User: A tryptophan sits on a strand of my target, the ethanolamine utilization protein EutQ from Pseudomonadota, between a glutamate and a threonine. What would make a nanobody suit this protein?

Target sequence: MSEVIHFQRSALQFQPYGGQPVERAALCRLIGAADSQTMGAGIACFDGCSIEWTVLYDELIVVLEGHFRLRLGDRVVEAGPGDVIWVPEHTALAYEGEQARVFYALYPVDWQTRNA

Starting nanobody: QVQLVESGGGMVQPGGSLRLSCAASGFTSKIFVMSWVRRAPGKGPEWVSTIFVKNGKANYADSVKGRFTISRDNAKNTLYLQMNSLKPEDTALYYCAAPSDDDNFQHWGQGTQVTVSS

Predicted starting complex, target first:
Amino acid sequence: MSEVIHFQRSALQFQPYGGQPVERAALCRLIGAADSQTMGAGIACFDGCSIEWTVLYDELIVVLEGHFRLRLGDRVVEAGPGDVIWVPEHTALAYEGEQARVFYALYPVDWQTRNA
Amino acid sequence: QVQLVESGGGMVQPGGSLRLSCAASGFTSKIFVMSWVRRAPGKGPEWVSTIFVKNGKANYADSVKGRFTISRDNAKNTLYLQMNSLKPEDTALYYCAAPSDDDNFQHWGQGTQVTVSS
Repeated sequence: MSEVIHFQRSALQFQPYGGQPVERAALCRLIGAADSQTMGAGIACFDGCSIEWTVLYDELIVVLEGHFRLRLGDRVVEAGPGDVIWVPEHTALAYEGEQARVFYALYPVDWQTRNA
Repeated sequence: QVQLVESGGGMVQPGGSLRLSCAASGFTSKIFVMSWVRRAPGKGPEWVSTIFVKNGKANYADSVKGRFTISRDNAKNTLYLQMNSLKPEDTALYYCAAPSDDDNFQHWGQGTQVTVSS
């Protein structure tokens, strides 16, 4: 059952991400497979870390605060508040930042269980 | 300590074959997906193939589809990449990758060099 959900900033609960202490990398999942059959979304924070990943979904990232970097081997995408980054499925990358907070949306939400 | 160790690289002529292996150890939770990623000289990382552990389904980059086959021995926690009809463009350092635990953080091996020389 789908309904409108208001995620107030002051009520967000963050968990450590990427094997880092929560102050260096953190994730707050907002919309997951229990809420949606299509997209997922959340908030992530990065501060003095480099989290390697190969995305198994399409991802849009909007920088909300701080300085965000997306490392693509020797190439680096630097982004500040208001910038948007499109990350297609199967991009190998590292998430980095200084006091960075980003919104992300991804498709498909059930990527961990889906035959892609 | 999580470890991924790639092996099986080497030099081969165009049209040849190689089989890469990746031994995974030290994971405390179930690995649900494993990938091969390669880095050619002067280029950034390029995804090659992914296999999902539960159902064995595999996906391939267009550049290798039909020539490469990813597989996994679940009992030995070993990932393979069978590379056939190799081309000079396949020359790269090949890495295997797997997420650790539930945080979706990927671990990478040291890589194994594949060189296809004409």

Model: Every structure and every effect on binding discussed here is computed, not measured. That tryptophan is the target's Trp53, with residues numbered sequentially along each chain and not by an antibody scheme. Each step is compared with the reference, the best design so far. Initially that is the starting nanobody, which has no reliable placement on EutQ.

User: What does glutamine 106 to threonine do in the binder's CDR3?

Model: It ranks worse. Threonine is still polar, but shorter and branched near the backbone. Neither design has a dependable pose, so contacts cannot explain the drop.

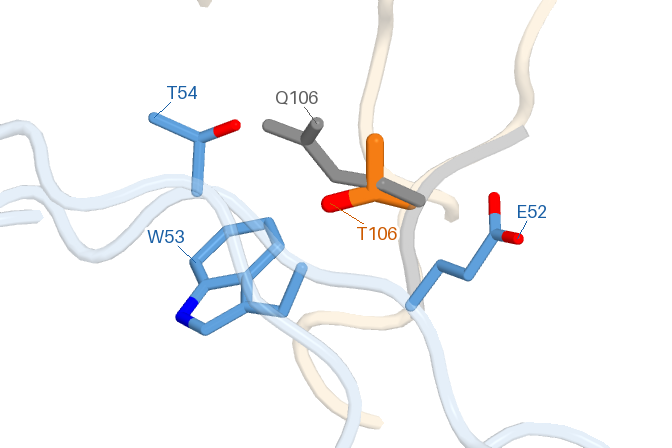
Binder glutamine 106 (gray) to threonine (orange), with target Glu52, Trp53 and Thr54 in blue. Each close-up shows one of several predicted models, with close polar atoms joined by dashes; the discussion ignores those that don't recur across predictions.

User: And valine 33 to asparagine, in CDR1?

Model: The ranking is about the same, and the reference stays. A small hydrophobic side chain becomes a polar amide, with the nanobody's placement still unresolved.

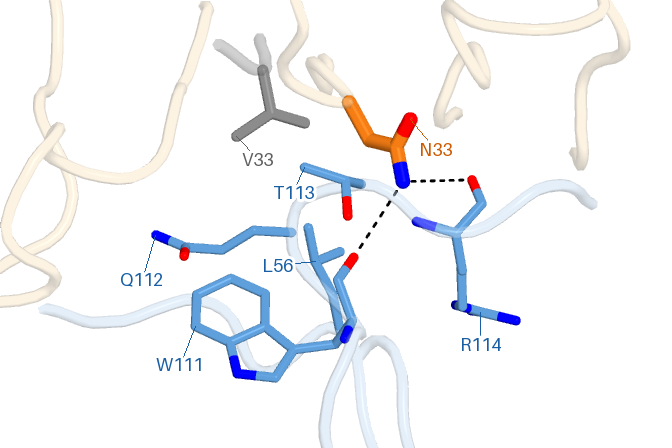
Valine 33 to asparagine, with target Leu56, Trp111 and Gln112.

User: What about valine 33 to tyrosine together with glutamine 106 to threonine?

Model: This is a poorer predicted binder, again without a trustworthy pose. The threonine swap already ranks worse alone, so the larger ring in CDR1 need not be responsible.

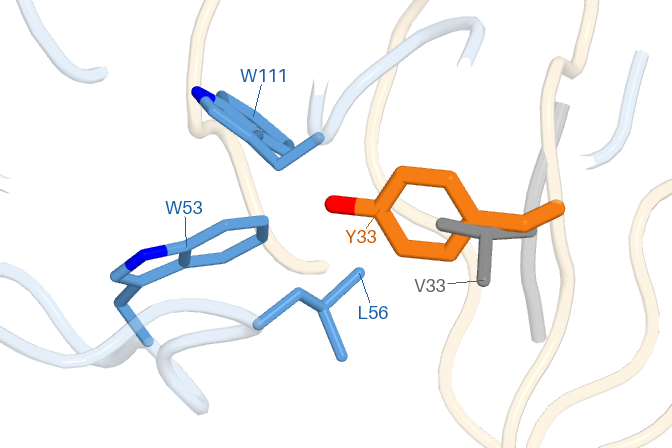
Valine 33 to tyrosine, with target Trp53, Leu56 and Trp111.

User: How does proline 99 to leucine fare in CDR3?

Model: It ranks roughly level with the reference and is not kept. Leucine removes proline's backbone restraint and adds hydrophobic reach, but no definite binding arrangement emerges.

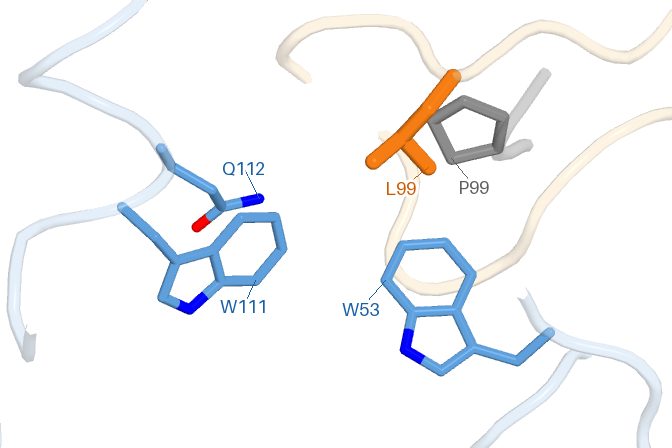
Proline 99 to leucine, with target Trp53, Trp111 and Gln112.

User: Suppose the step is threonine 50 to tryptophan in CDR2, plus glutamine 106 to tyrosine.

Model: The pair ranks worse. Both swaps replace polar side chains with bulky aromatics, and without a credible pose or separate variants, neither can be singled out.

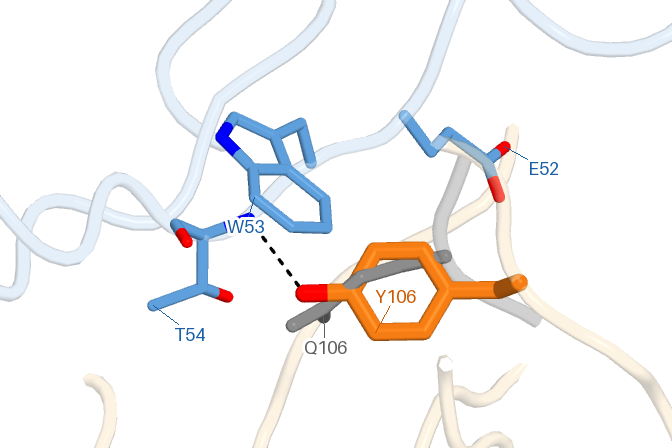
Glutamine 106 to tyrosine, with target Glu52, Trp53 and Thr54.

User: What happens with phenylalanine 32 to glycine, in CDR1?

Model: The ranking hardly moves, although a whole ring disappears. Placement remains uncertain, and the starting nanobody is still the reference.

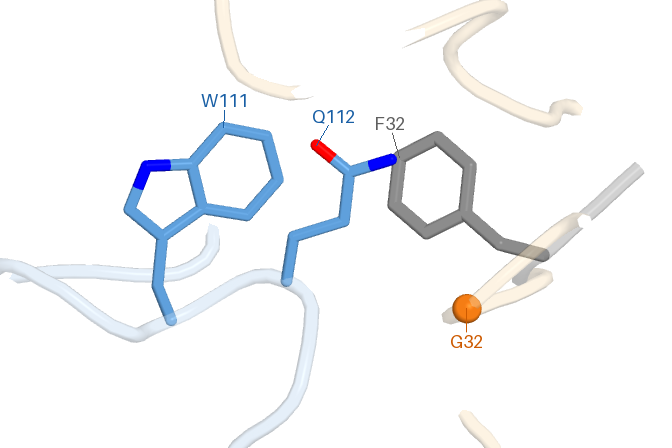
Phenylalanine 32 to glycine, with target Trp111 and Gln112.

User: And serine 100 to leucine with phenylalanine 105 to tyrosine, both in CDR3?

Model: Together they are predicted to stabilize the complex, and this becomes the reference. There is now a pose to interpret: the binder's Tyr105 rests against the target's Gly18, while Leu100 of the binder makes no lasting contact. Glycine leaves its backbone accessible, which may suit a flat ring with a polar tip. The leucine could still influence the shape of CDR3, so the credit belongs to the pair.

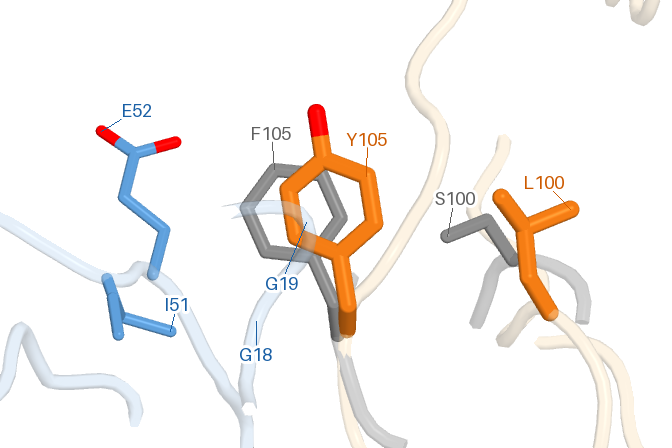
Phenylalanine 105 to tyrosine and serine 100 to leucine, with target Gly18, Gly19, Ile51 and Glu52.

User: What does phenylalanine 52 to arginine do in CDR2?

Model: It ranks far worse. The binder's Phe52 lies against the target's Asn115, and with arginine the defined pose is lost. A flexible, charged chain is probably a poor substitute for that ring surface.

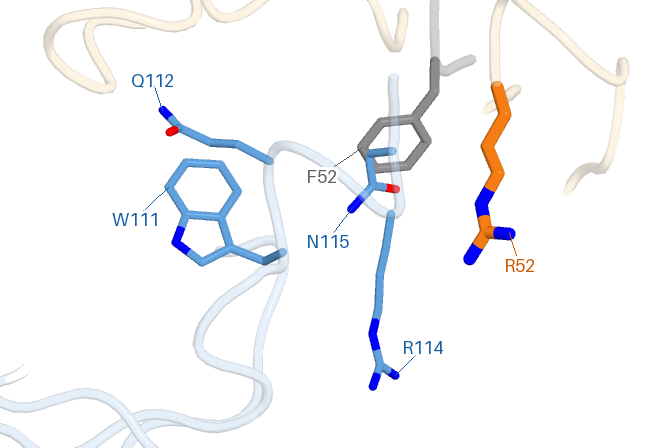
Phenylalanine 52 to arginine, with target Trp111, Gln112, Arg114 and Asn115.

User: How about phenylalanine 32 to isoleucine, with aspartate 101 to glutamate in CDR3?

Model: That gives a poorer predicted binder. In the reference, Phe32 leans on the target's Trp111 and Gln112, while the binder's Asp101 has no regular partner. The variant cannot be placed reliably, so which swap matters is unclear.

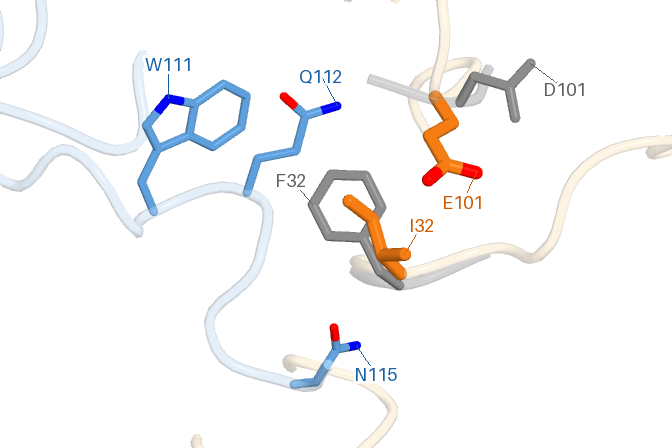
Phenylalanine 32 to isoleucine and aspartate 101 to glutamate, with target Trp111, Gln112 and Asn115.

User: And phenylalanine 32 to threonine with glutamine 106 to phenylalanine?

Model: This ranks better, and both swaps enter the reference. The binder's Gln106 meets the target's Trp53, whereas its replacement covers Trp53 and Thr54 and forms a backbone-to-backbone hydrogen bond with target Glu52. The ring plausibly helps seat CDR3 along this strand, though its effect is not isolated. The binder's smaller Thr32 gives up target Trp111 and only grazes Gln112.

Elsewhere, the binder's Thr50, Phe52 and Asn59 gain contact with the target's Leu56, Gln112 and His90, respectively. Binder Asn55 and Asn104 stop packing against target Asn115 and Tyr17, and binder Trp108 loses its hydrogen bond to target Glu52.

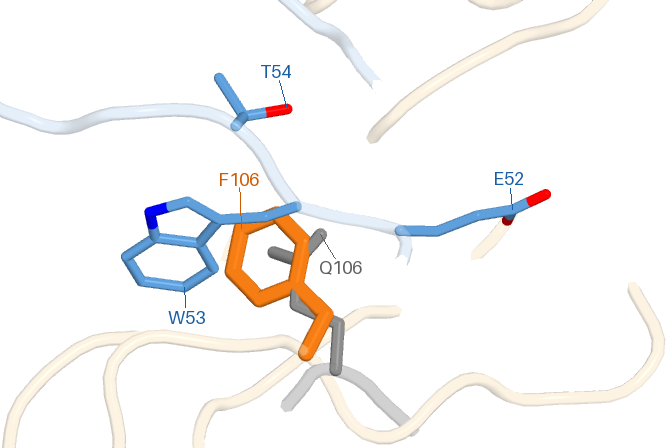
Glutamine 106 to phenylalanine, with target Glu52, Trp53 and Thr54.

User: What follows from tyrosine 105 to tryptophan plus phenylalanine 106 to threonine?

Model: They are predicted to destabilize the complex greatly. The binder's Tyr105 now nestles against the target's Tyr17, Gly18, Gly19 and Ile51, and hydrogen bonds to the Gly19 backbone. Tryptophan keeps only Tyr17. Binder Thr106 retains target Trp53 but loses Thr54 and the bond to Glu52, and binder Asn59 leaves target His90. Both swapped positions lose contacts, so either may contribute.

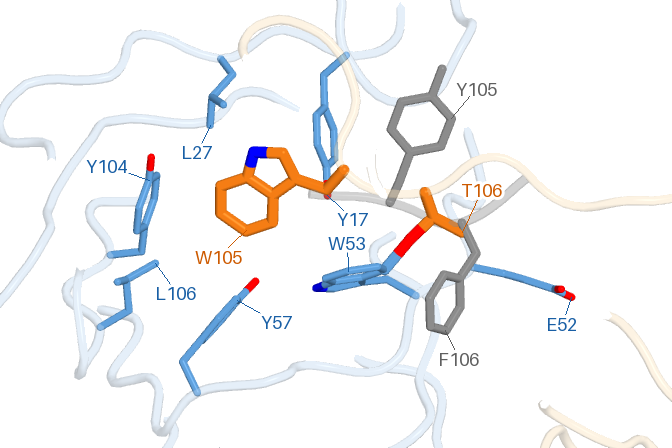
Tyrosine 105 to tryptophan and phenylalanine 106 to threonine, with target Tyr17, Glu52 and Trp53.

User: What about tyrosine 105 to phenylalanine and phenylalanine 106 to glutamine, restoring the starting residues?

Model: The result ranks far worse. The binder's Phe105 still touches target Gly18 and Gly19, but loses Tyr17, Ile51 and the hydrogen bond. Binder Gln106 holds only target Trp53. Although binder Thr32 settles onto target Gln112, binder Asn104 loses hydrogen bonds to target Tyr17 and Tyr57, and the contact with target His90 goes. This suggests that the hydroxyl at 105, the ring at 106, or both help position neighboring residues.

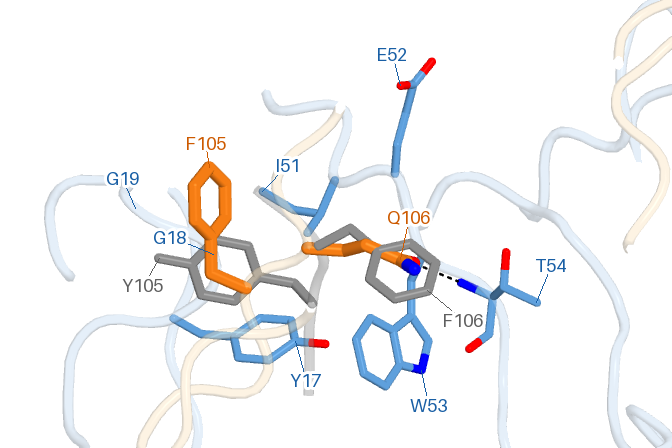
Tyrosine 105 to phenylalanine and phenylalanine 106 to glutamine, with target Gly18, Gly19, Trp53 and Thr54.

User: How do lysine 54 to isoleucine in CDR2 and aspartate 103 to serine in CDR3 fare?

Model: They make a much poorer predicted binder, with no settled pose. The binder's Lys54 only brushes target Ala116, and its Asp103 skims target Trp111 and Gln112. Such light contacts do not explain so large a loss.

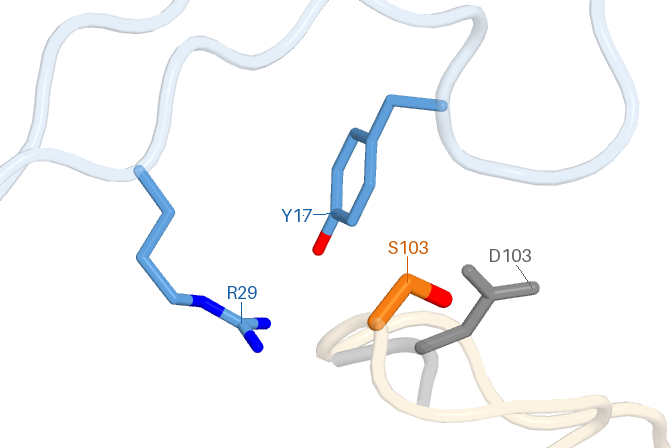
Aspartate 103 to serine, with target Tyr17 and Arg29.

User: What does phenylalanine 52 to arginine do in the present reference?

Model: Again it ranks far worse. The binder's Phe52 sits against the target's Gln112 and Arg114. Arginine keeps Arg114 and hydrogen bonds to the backbone of target Trp111, but leaves Gln112. Binder Thr32 gains contact with Gln112, while binder Asn104 loses its bond to target Tyr57. The new hydrogen bond apparently cannot replace the ring, and neighboring positive charges may add a cost.

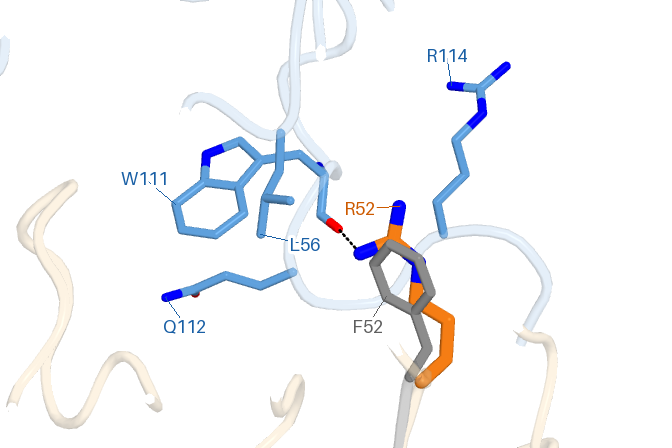
Phenylalanine 52 to arginine, with target Leu56, Trp111, Gln112 and Arg114.

User: And threonine 50 to leucine with lysine 54 to asparagine?

Model: This step is predicted to destabilize the complex severely. The reference has Thr50 against target Leu56 and its Lys54 just reaching target Ala116, whereas the variant has no clear placement. Leucine may crowd the interface, but losing the lysine could also matter.

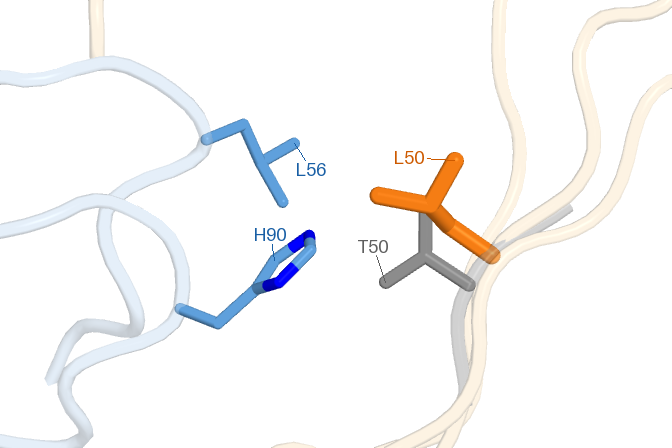
Threonine 50 to leucine, with target Leu56 and His90.

User: What about threonine 50 to tyrosine with tyrosine 105 to serine?

Model: It ranks far worse, and the pose becomes uncertain. Serine removes the ring lying along the target's Tyr17 to Gly19 loop, while tyrosine adds bulk where threonine meets target Leu56. Either could account for the result.

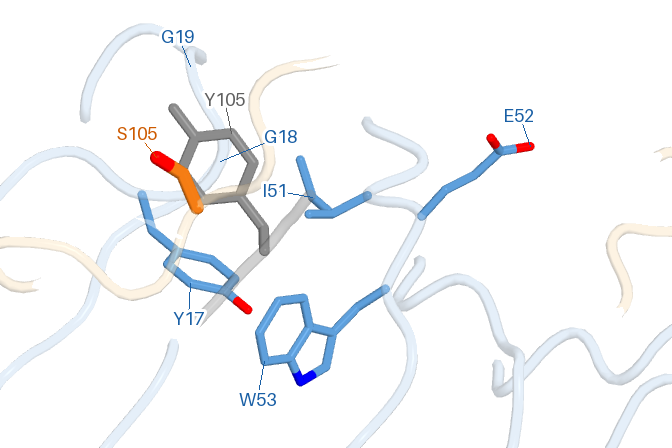
Tyrosine 105 to serine, with target Tyr17, Gly18, Gly19 and Ile51.

User: How does proline 99 to valine fare?

Model: It is a far better predicted binder and becomes the reference. The binder's Pro99 touches target Trp53, while valine reaches Trp111 as well. This swap comes alone, so it earns the credit, even though binder Asn104 loses its contact with target Trp53 and its bond to Tyr57. A compact hydrophobic branch probably fits well against these tryptophans. Leucine's neutral result here may reflect its different shape or the poorly placed starting design.

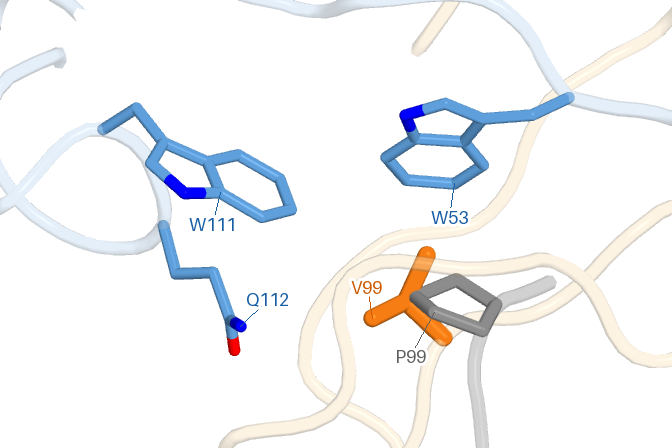
Proline 99 to valine, with target Trp53, Trp111 and Gln112.

User: And asparagine 55 to histidine in CDR2, with phenylalanine 106 to isoleucine?

Model: That ranks far worse, and the nanobody adopts a different pose. Binder position 55 moves from target Ala116 to Gln37. Position 106 leaves target Trp53 and Thr54 for Gln112, Thr113 and Ala116. Losing the ring may release CDR3 from the strand, though histidine could contribute too.

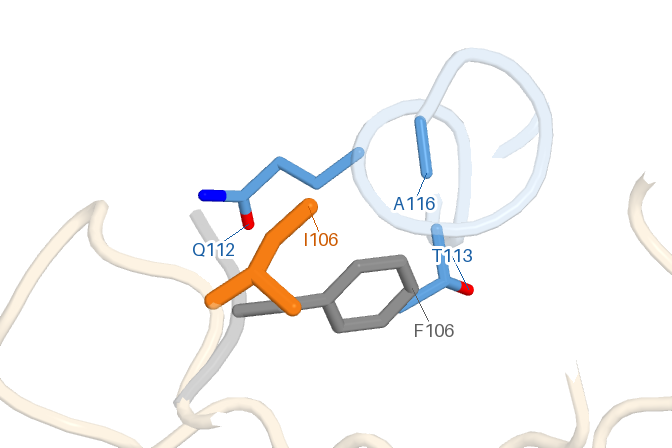
Phenylalanine 106 to isoleucine, with the old binder laid onto the new pose beside target Gln112, Thr113 and Ala116.

User: Which design comes out best overall?

Model: It combines phenylalanine 32 to threonine, proline 99 to valine, serine 100 to leucine, phenylalanine 105 to tyrosine and glutamine 106 to phenylalanine. It ranks far better than the start, and its interface is predicted with confidence.

Final nanobody: QVQLVESGGGMVQPGGSLRLSCAASGFTSKITVMSWVRRAPGKGPEWVSTIFVKNGKANYADSVKGRFTISRDNAKNTLYLQMNSLKPEDTALYYCAAVLDDDNYFHWGQGTQVTVSS

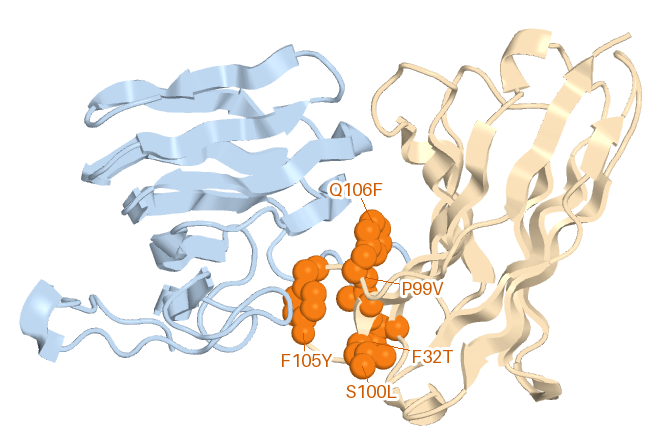
The whole final complex, with EutQ pale blue, the nanobody pale orange and side chains that differ from the start as orange spheres.

User: So what does this target want from a binder?

Model: The predictions favor a CDR3 fitted around the target's Trp53. That means a compact hydrophobic valine at binder position 99, also reaching target Trp111; phenylalanine at 106, over target Trp53 and Thr54; and tyrosine at 105, against target Tyr17 and Gly18. Only the valine's benefit is isolated, while the aromatics draw support from paired swaps.

Around this core, the modelled binder's Asp102, Asp103 and Asn104 make backbone hydrogen bonds to the target's Arg29, Gln112 and Tyr17, respectively. Binder Thr32 also hydrogen bonds to Gln112, and binder Phe52 lays its ring against Gln112 and Asn115. The framework takes part too: its Arg39 forms a salt bridge with target Glu52, and its Trp47 covers target Thr54 and His90.

The predictions disfavor arginine at binder position 52. More tentatively, because those swaps come in pairs, they favor keeping Lys54 and Asp103, and avoiding extra bulk at 50, replacements for Tyr105 and nonaromatic side chains at 106.